Histidine H94 is the residue to look at first on this target. It sits on a strand, in the middle of a surface that mixes charged, aromatic and greasy side chains, and one binder helix runs right across it. The target is the DUF7000 domain-containing protein from Enterococcaceae, and the sequence shown may be one domain of it.

Target sequence: MSDNLSQNIKAYQEVVYEKSPVVEAYFELIHFVRKLRTDFTKTTKAYKVGNVSEGYMDFTYFPIFNEELREKKLKYGIVLNHQLMQFELWLMAHNESGKTKYWNQLKNTPWNEEKTEEMKYSVLEAVLEVEPDFNDLDRLSQTIINQCLLEMEAINPYL

The binder is a minibinder of 65 residues. Its helix 1 lies over H94 and the neighboring strands, and its helix 2 reaches toward the target loop that holds N51 to Y56.

Starting binder sequence: MSDEQRIKDIAYDLEDLAYMFSLRLKSIKERVEKNGGKENPQAVILEIRILYEDFIRNAEDILSR

Predicted structure:
């Protein structure tokens, strides 16, 4: 048991008060990922999407797939990384055996150049937006989606 | 879409969701093991409950298709 509990509770109280900007930002970030999912379906018919997984202050994402990806037991995801405050594209396998298989297939590709070991959730990751500008949500959404489509087009031939 | 294909898609999507849930649980397990007894048990349990609720919500959406 950490003897820091009282300090941590105080830090928590300082950010979770009524109308706290932190609390409001968290809900707005989740809502934006739901908007992003909807906007993605309006932008292209080449892929289908699954439901948003909200996560717990870590990763909020939705899966992206088509028939080819499902036959290969793969899916993409657009991921909001809360801690880095950036949007990422993840390629994920359907199960552990697929994760090992695709990591071995993809570990020497450009997206994995700096990875020394298998990642926890994915077999390949790309950055979609490093410093998102939330002042124009429609523009941000389209920027992320367009970059996502470009990255998937670059990645798909390796699959 | 045939009823057989619909059920196959539901089962596939549920298996996929369950695998992602299992990876989140594995991450928590590994973190707790590395930290020894330094984590607050009730906070870890709350974290797991929140992930389980997200899993259930998404599973129910899949089943409603």
């Amino acid at each position: 048991m950490s003897d820091n509990l009282s300090q941590n509770i105080k830090a928590y109280q300082e950010v979770v008060y009524e109308k706290s900007p932190v609390v409001e930002a968290y809900f707005e970030l989740i809502h934006f990922v739901r908007k992003l999912r909807t906007d993605f379906t309006k932008t292209t018919k080449a892929y289908k999407v699954g439901n948003v997984s909200e996560g717990y202050m870590d990763f909020t994402y939705f899966p992206i797939f088509n028939e080819e990806l499902r036959e290969k037991k793969l899916k993409y995801g657009i991921v909001l990384n809360h801690q880095l405050m950036q949007f990422e594209l993840w390629l994920m396998a359907h199960n552990e055996s697929g994760k090992t298989k695709y990591w071995n297939q993809l570990k020497n590709t450009p997206w994995n150049e700096e990875k020394t070991e298998e990642m926890k959730y994915s077999v390949l990751e790309a950055v979609l937006e490093v410093e998102p500008d939330f002042n124009d949500l429609d523009r941000l959404s389209q920027t992320i989606i367009n970059q996502c489509l470009l990255e998937m087009e670059a990645i798909n031939p390796y699959l | 879409m045939s009823d057989e294909q619909r059920i196959k898609d539901i089962a596939y999507d549920l298996e996929d969701l369950a695998y992602m849930f299992s990876l989140r649980l594995k991450s928590i397990k590994e973190r707790v093991e590395k930290n020894g007894g330094k984590e607050n048990p009730q906070a870890v349990i709350l974290e797991i409950r929140i992930l389980y609720e997200d899993f259930i919500r998404n599973a129910e959406d899949i089943l409603s298709r």

In this starting design, binder acids D9, D13 and D16 face target bases R70 and K75. Binder Y19 sits against H94, N95 and E96, binder R24 pairs with target D58, and binder E47 and I50 rest on target Y56. The design is the first template, and each variant below is compared with the template of its moment. Every structure and every binding effect described here is a computer estimate, and none has been tested at the bench.

Problem: On helix 1 the change is Y12->F, and on helix 2 it is R57->V. One trims a hydroxyl from an aromatic ring, the other swaps a long base for a small greasy side chain. What happens to binding?

Solution: The variant is predicted to bind worse, so the template stays. In the template, Y12 lies against the target's R70 and H94, while R57 only just reaches target E54. The variant has no reliably modeled placement, so its new contacts can't be read. Losing the hydroxyl may matter in such a polar spot, but the two changes aren't separated.

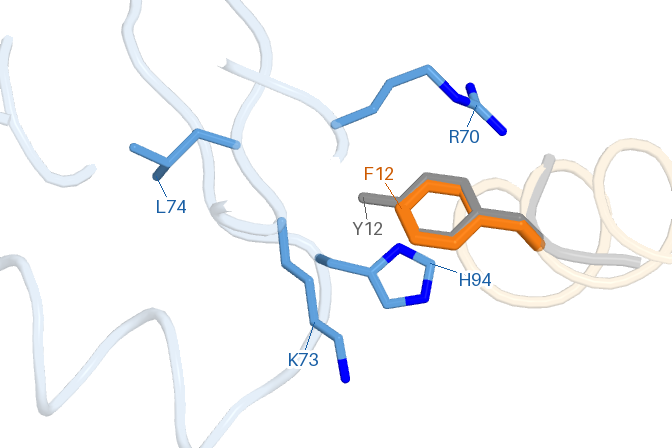
Binder change Y12->F beside target residues R70, K73, L74 and H94, with the old side chain in gray, the new one in orange and the target in blue. The close-ups each come from a single predicted structure, whose polar contacts are dashed; some don't hold up in repeat predictions, and the text doesn't count them.

Problem: Two changes fall on helix 1: D9->E, which lengthens an acid, and Y19->R, which replaces an aromatic ring with a base. Does the site accept them?

Solution: This variant is predicted to diminish binding, and the template is kept. D9 forms a salt bridge with target R70. Y19 packs on the target's H94, N95 and E96 and hydrogen-bonds to E96, both to its side chain and to its backbone. The model doesn't settle on a position for the variant. Arginine lacks tyrosine's aromatic ring, which probably costs packing here, though D9->E may contribute.

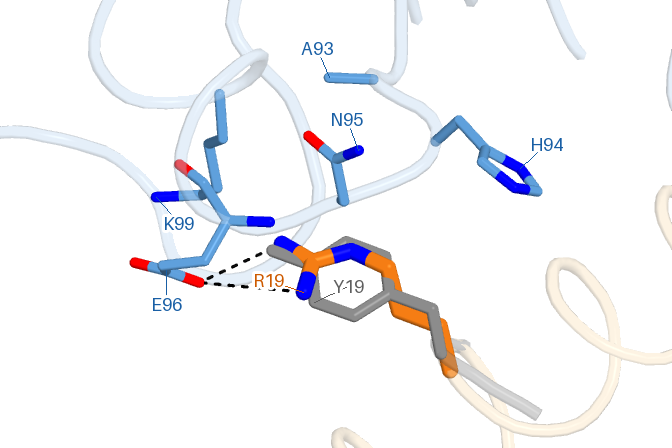
Binder change Y19->R beside target residues A93, H94, N95, E96 and K99.

Problem: Position 12 on helix 1 changes again, this time Y12->W, together with R24->E farther along the same helix. What does a larger ring plus a reversed charge do?

Solution: Binding is predicted to be worse, and the template doesn't change. R24 makes a salt bridge with target D58 and a hydrogen bond to the backbone of target F59. A glutamate there would set acid against acid, a likely reason for the drop. Y12 packs on R70 and H94, and whether tryptophan could do the same remains open, because the variant's pose is uncertain.

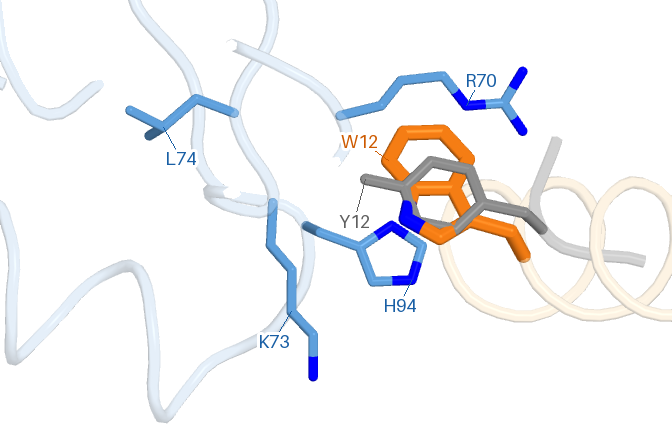
Binder change Y12->W beside target residues R70, K73, L74 and H94.

Problem: Helix 1 takes E15->I and Y19->F, so an acid becomes greasy and a tyrosine loses only its hydroxyl. How much do these polar groups matter?

Solution: The variant is predicted to bind much worse, and the template holds. E15 hydrogen-bonds to target H94, and Y19 hydrogen-bonds to target E96. Neither isoleucine nor phenylalanine has a side chain that can hydrogen-bond, which plausibly explains the large loss. How it divides between the two positions is unknown, and no dependable pose shows what replaces the old contacts.

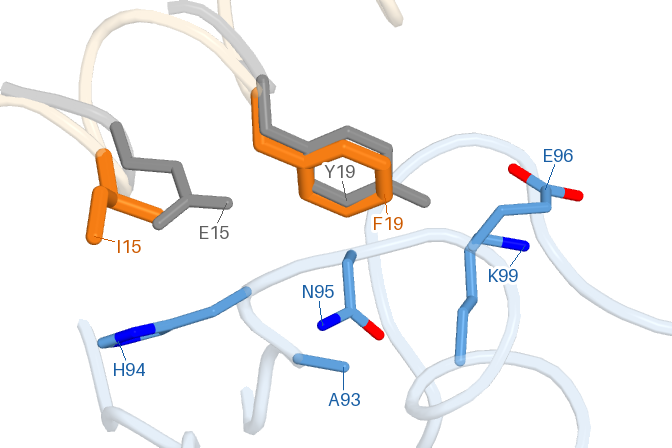
Binder changes Y19->F and E15->I beside target residues A93, H94, N95, E96 and K99.

Problem: The loop between the helices takes N40->Q, and helix 2 takes I50->A. One change adds length to an amide, the other shortens a greasy side chain. Does either register?

Solution: Binding is predicted to be essentially unchanged, so the template remains. Residue 40 makes only a glancing approach to target L5 before and after. Residue 50 packs on target Y56 either way, which suggests that even a small nonpolar side chain is enough at that spot.

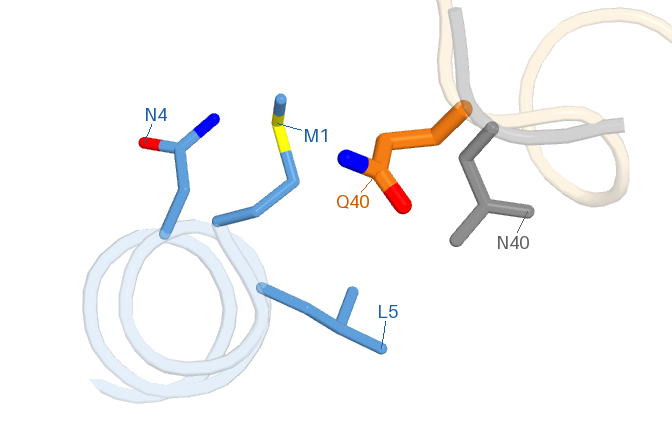
Binder change N40->Q beside target residues M1, N4 and L5.

Problem: Three changes land on helix 1: D9->W, D16->L and L23->M. Two acids give way to nonpolar side chains, and one greasy residue is exchanged for another. Is that a good trade?

Solution: The variant is predicted to bind worse and isn't adopted. D9 pairs with target R70. D16 packs on the target's K75 and H94, with a salt bridge to the first and a hydrogen bond to the second. L23 packs on target Y121. Removing two acids from a basic patch probably hurts, but the three changes can't be told apart, and the variant has no trustworthy pose.

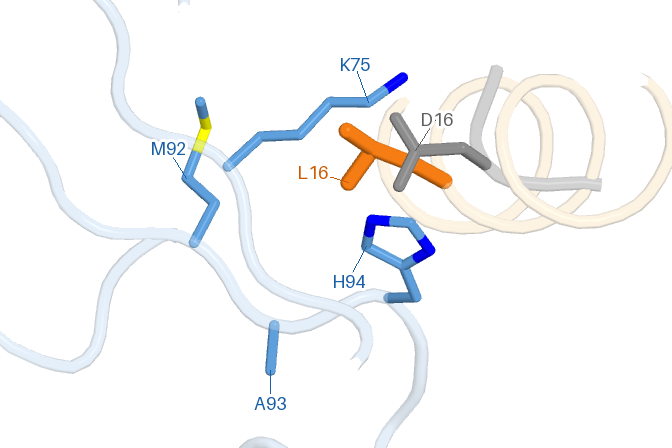
Binder change D16->L beside target residues K75, M92, A93 and H94.

Problem: D9->E comes back on helix 1, now paired with G37->R in the loop. Does the longer acid matter in this company?

Solution: Predicted binding stays about level, and the template is retained. D9's salt bridge with target R70 gives way to no lasting contact at E9. Residue 37 has no lasting contact with the target as glycine or as arginine. The contacts alone would suggest a loss, so they don't explain the level result.

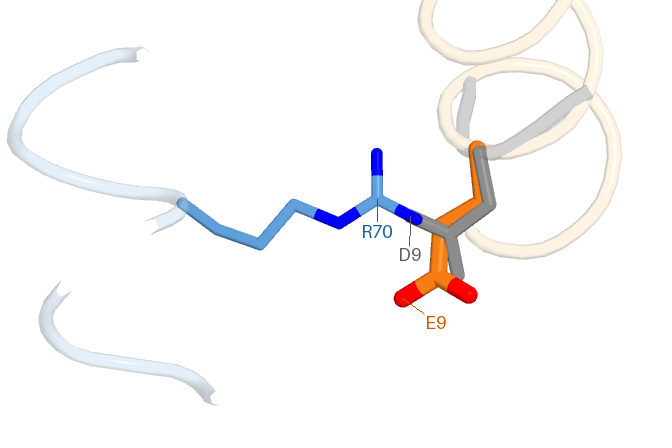
Binder change D9->E beside target residue R70.

Problem: Charges flip at three places: D16->R and E30->R on helix 1, and K38->E in the loop. How does the target respond?

Solution: The variant is predicted to bind much worse, and the template stands. D16 has a salt bridge with target K75, so an arginine there would bring two positive charges together, a probable source of trouble. E30 and K38 make only marginal contact with the target's K120 and M1. The variant isn't placed with confidence, and the share of each change is unknown.

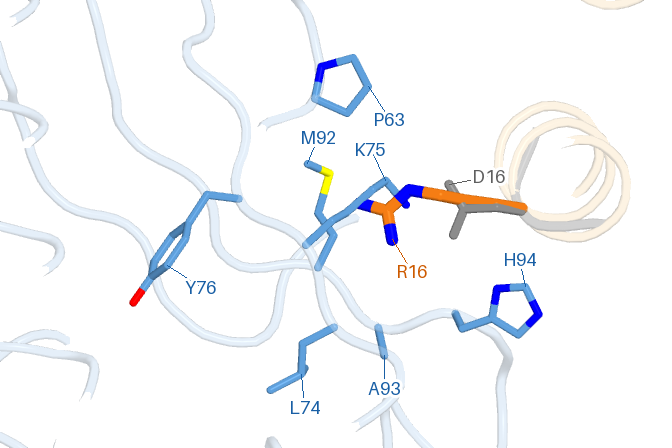
Binder change D16->R, laid onto the earlier design's pose, beside target residues P63, L74, K75, Y76, M92, A93 and H94.

Problem: D9->E on helix 1 now joins L46->F on helix 2, where an aromatic ring replaces a leucine. What does the pair do?

Solution: This variant is predicted to bind better, and it becomes the template. E9 again has no lasting contact, whereas D9 paired with target R70. L46 touches nothing steadily, but F46 packs on target Y56. That new aromatic contact is a reasonable candidate for the gain, although D9->E travels with it.

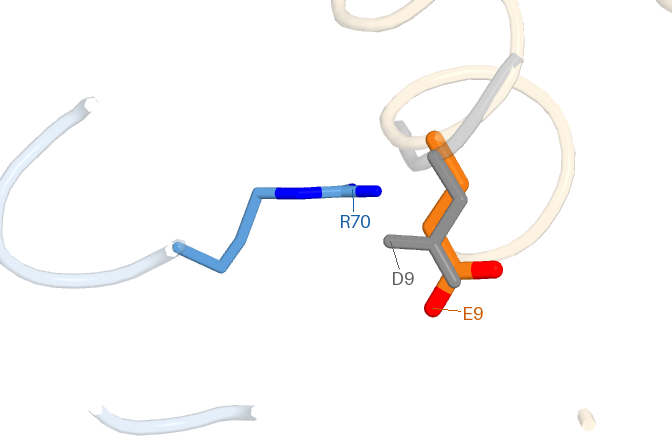
Binder change D9->E beside target residue R70.

Problem: Starting from the template with E9 and F46, the changes are Y19->H on helix 1, and E47->I and I50->V on helix 2. Can a smaller ring and two branched greasy residues serve?

Solution: Binding is predicted to be worse, and the template is unchanged. Y19 packs on the target's H94, N95 and E96 and hydrogen-bonds to E96, while E47 and I50 both pack on target Y56. Histidine's smaller ring may cover less of the strand. No firm pose emerges, and the helix 2 changes could share the blame.

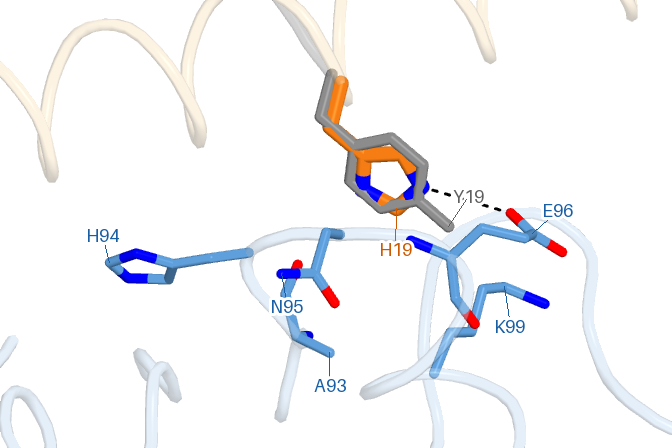
Binder change Y19->H beside target residues A93, H94, N95, E96 and K99.

Problem: Helix 1 takes E9->D and D16->L, and helix 2 takes D61->A. Aspartate returns at position 9, while two other acids become nonpolar. What is the balance?

Solution: Binding is predicted to be about the same, so the template stays. D9 regains its salt bridge with target R70, but binder D13 loses its own to that residue. L16 gives up the polar contacts with the target's K75 and H94, yet still packs on both and adds M92. A61 loses D61's hydrogen bond to target N51. Gains and losses may simply offset each other.

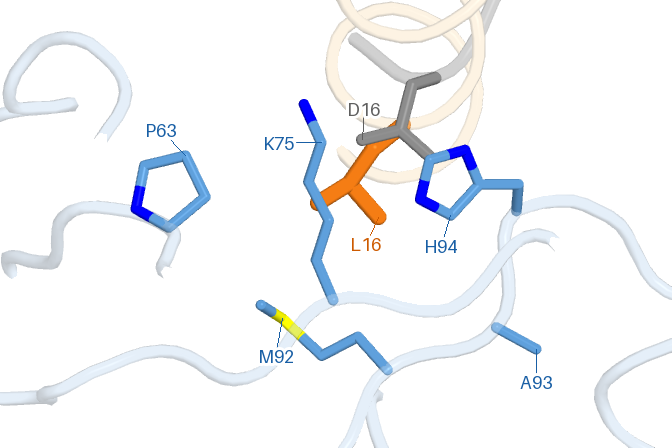
Binder change D16->L beside target residues P63, K75, M92, A93 and H94.

Problem: D16->L on helix 1 is now combined with E47->V on helix 2, and E9 is left alone. Does this pairing of greasy residues help?

Solution: The pair is predicted to boost binding, and the variant becomes the template. L16 packs on the target's K75, M92 and H94, and V47 holds on to target Y56 just as E47 did. E9 now pairs with R70, and binder Y12 also packs on target F65. In exchange, D13 lets go of R70, S27 loses its hydrogen bond to K120, and F46 leaves Y56. A greasy residue plausibly suits M92, but neither change is isolated.

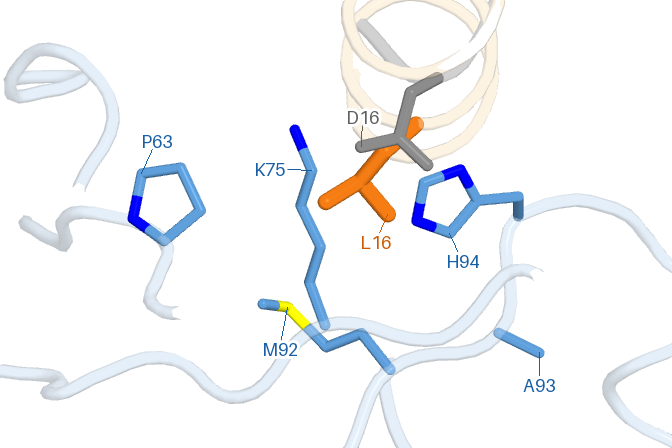
Binder change D16->L beside target residues P63, K75, M92, A93 and H94.

Problem: With L16 and V47 in the template, the changes are D13->E and L23->F on helix 1 and D61->N on helix 2. All are modest swaps. Are they harmless?

Solution: The variant is predicted to bind much worse, and the template is kept. D13 now has a salt bridge with target K75, L23 packs on target Y121, and D61 hydrogen-bonds to target N51. Glutamate keeps the charge, so size may be the issue, with phenylalanine perhaps too bulky at position 23. That remains a guess, since the new pose isn't dependable.

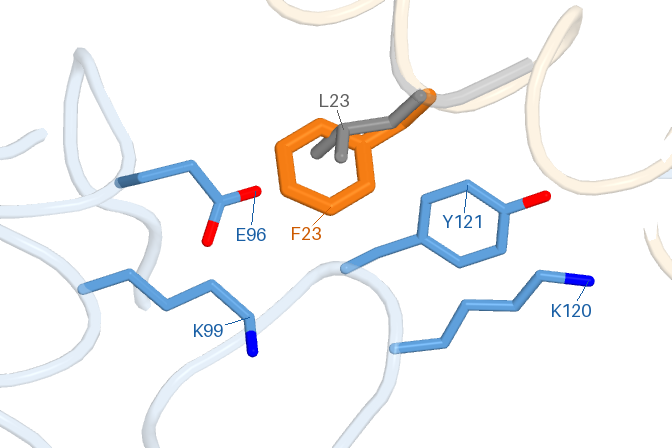
Binder change L23->F beside target residues E96, K99, K120 and Y121.

Problem: Helix 1 takes K8->A and E9->D, and helix 2 takes D61->A. A base disappears, an acid shortens and another acid is lost. What follows?

Solution: The variant is predicted to bind better, and it becomes the template. D9 keeps the salt bridge with target R70, and the backbone of A8 now hydrogen-bonds to R70. Y12 no longer packs on K73, E15 loses a hydrogen bond to N95, and A61 barely meets N51. Removing K8's positive charge near R70 may ease repulsion, but the three changes arrive together.

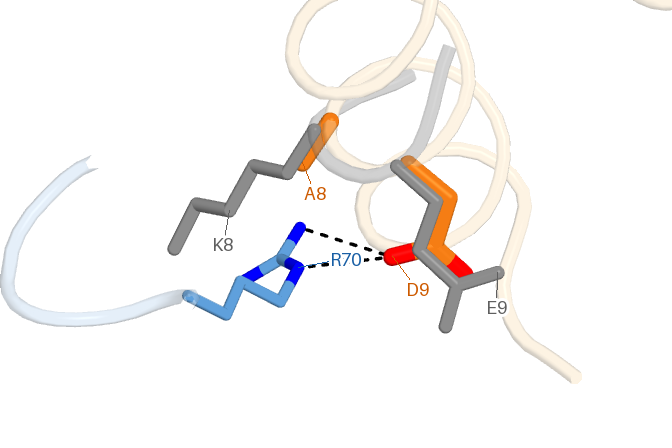
Binder changes E9->D and K8->A beside target residue R70.

Problem: Helix 1 takes L16->Q and M20->I, and P41->D falls at the start of helix 2. Can the center of helix 1 be more polar and more compact?

Solution: This variant is predicted to diminish binding, and the template stays. Q16 keeps the target's K75 and H94 but loses M92. I20 keeps F59, Y61 and M92 but loses W90 and Y121. Y12's backbone also gives up a hydrogen bond to H94, and residue 41 touches nothing steadily in either form. Less nonpolar contact is the likely reason, shared between positions 16 and 20.

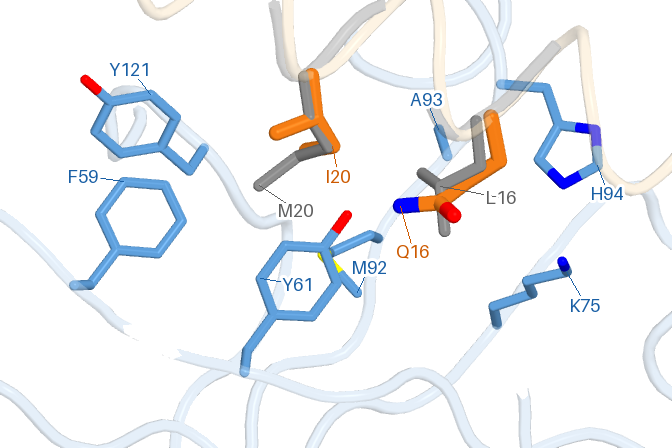
Binder changes L16->Q and M20->I beside target residues F59, Y61, K75, M92, A93, H94 and Y121.

Problem: Two charges reverse on helix 1: E15->K and R24->E. What does the target make of that?

Solution: Binding is predicted to be much worse, and the template holds. E15 has a salt bridge with target K73 and packs on H94. R24 pairs with target D58, hydrogen-bonds to S53 and to the backbone of F59, and packs on F59. Both changes would put like charges face to face, which fits the large drop, though no sure pose confirms it.

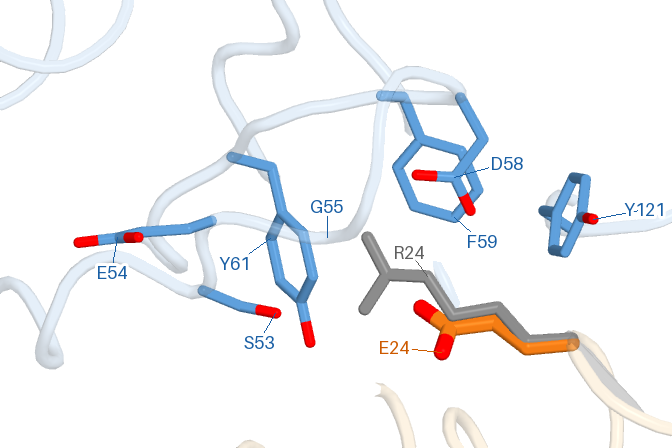
Binder change R24->E, laid onto the earlier design's pose, beside target residues S53, E54, G55, D58, F59, Y61 and Y121.

Problem: Q5->E on helix 1, K38->R in the loop and E60->D on helix 2 are all gentle changes. Do they shift anything?

Solution: Predicted binding is about the same, and the template remains. Residue 5 only grazes target R70 before and after, and residues 38 and 60 have no lasting contact in either form. With so little touching the target, a flat result is unsurprising.

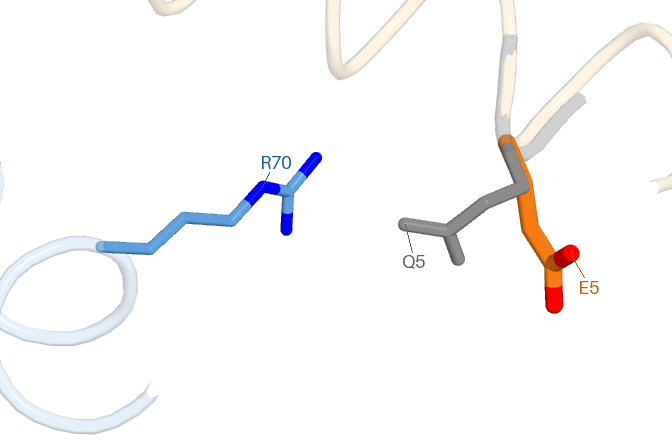
Binder change Q5->E beside target residue R70.

The best design overall is therefore the template carrying A8, D9, L16, F46, V47 and A61. It is predicted to bind much better than the starting design, and its modeled interface is confident.

Final binder sequence: MSDEQRIADIAYDLELLAYMFSLRLKSIKERVEKNGGKENPQAVIFVIRILYEDFIRNAEAILSR

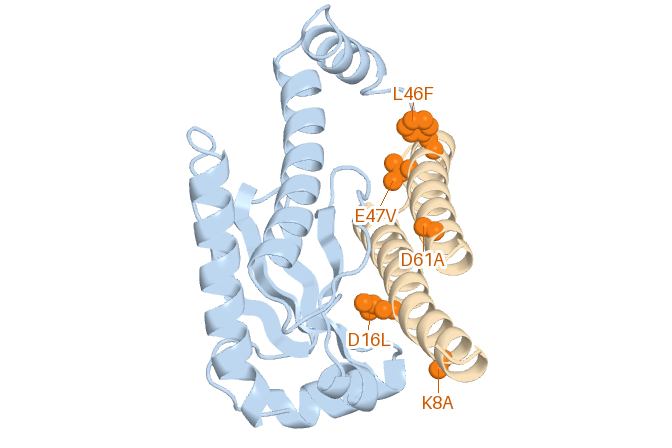
The whole final complex, with the target in pale blue, the binder in pale orange and the side chains that differ from the start as orange spheres.

What does this target want from a binder? The predictions favor a first helix that carries most of the interface. Near R70, K73 and K75 it needs acids: D9, D13 and E15 fill those roles in the final design. Glutamate at 9 is tolerated in some combinations, while the variant with tryptophan there does worse. Across H94 to E96, tyrosine at 19 looks hard to replace, since arginine, phenylalanine and histidine all appear in weaker variants, though never alone. Tyrosine at 12 has similar support against phenylalanine and tryptophan.

Over M92, position 16 favors leucine in the best designs, although leucine also appears in a worse variant and a level one. Arginine and glutamine there accompany losses. M20 and L23 supply nonpolar contact around F59, Y61, W90, M92 and Y121, and the replacements tried at both belong to weaker variants. Near D58, position 24 calls for a base, and both variants with glutamate there fare badly.

On helix 2, small or medium nonpolar residues at 47 and 50 suit Y56. Alanine at 50 costs nothing noticeable, and valine at 47 is supported only alongside L16. F46 enters with a gain, but its contact with Y56 doesn't last into later templates, so its value is less certain. The hydrogen bond from D61 to N51 appears dispensable.

Above all, avoid placing a base against R70, K73 or K75, or an acid against D58. Most changes were tried in company, so these lessons are best treated as predictions to test one position at a time.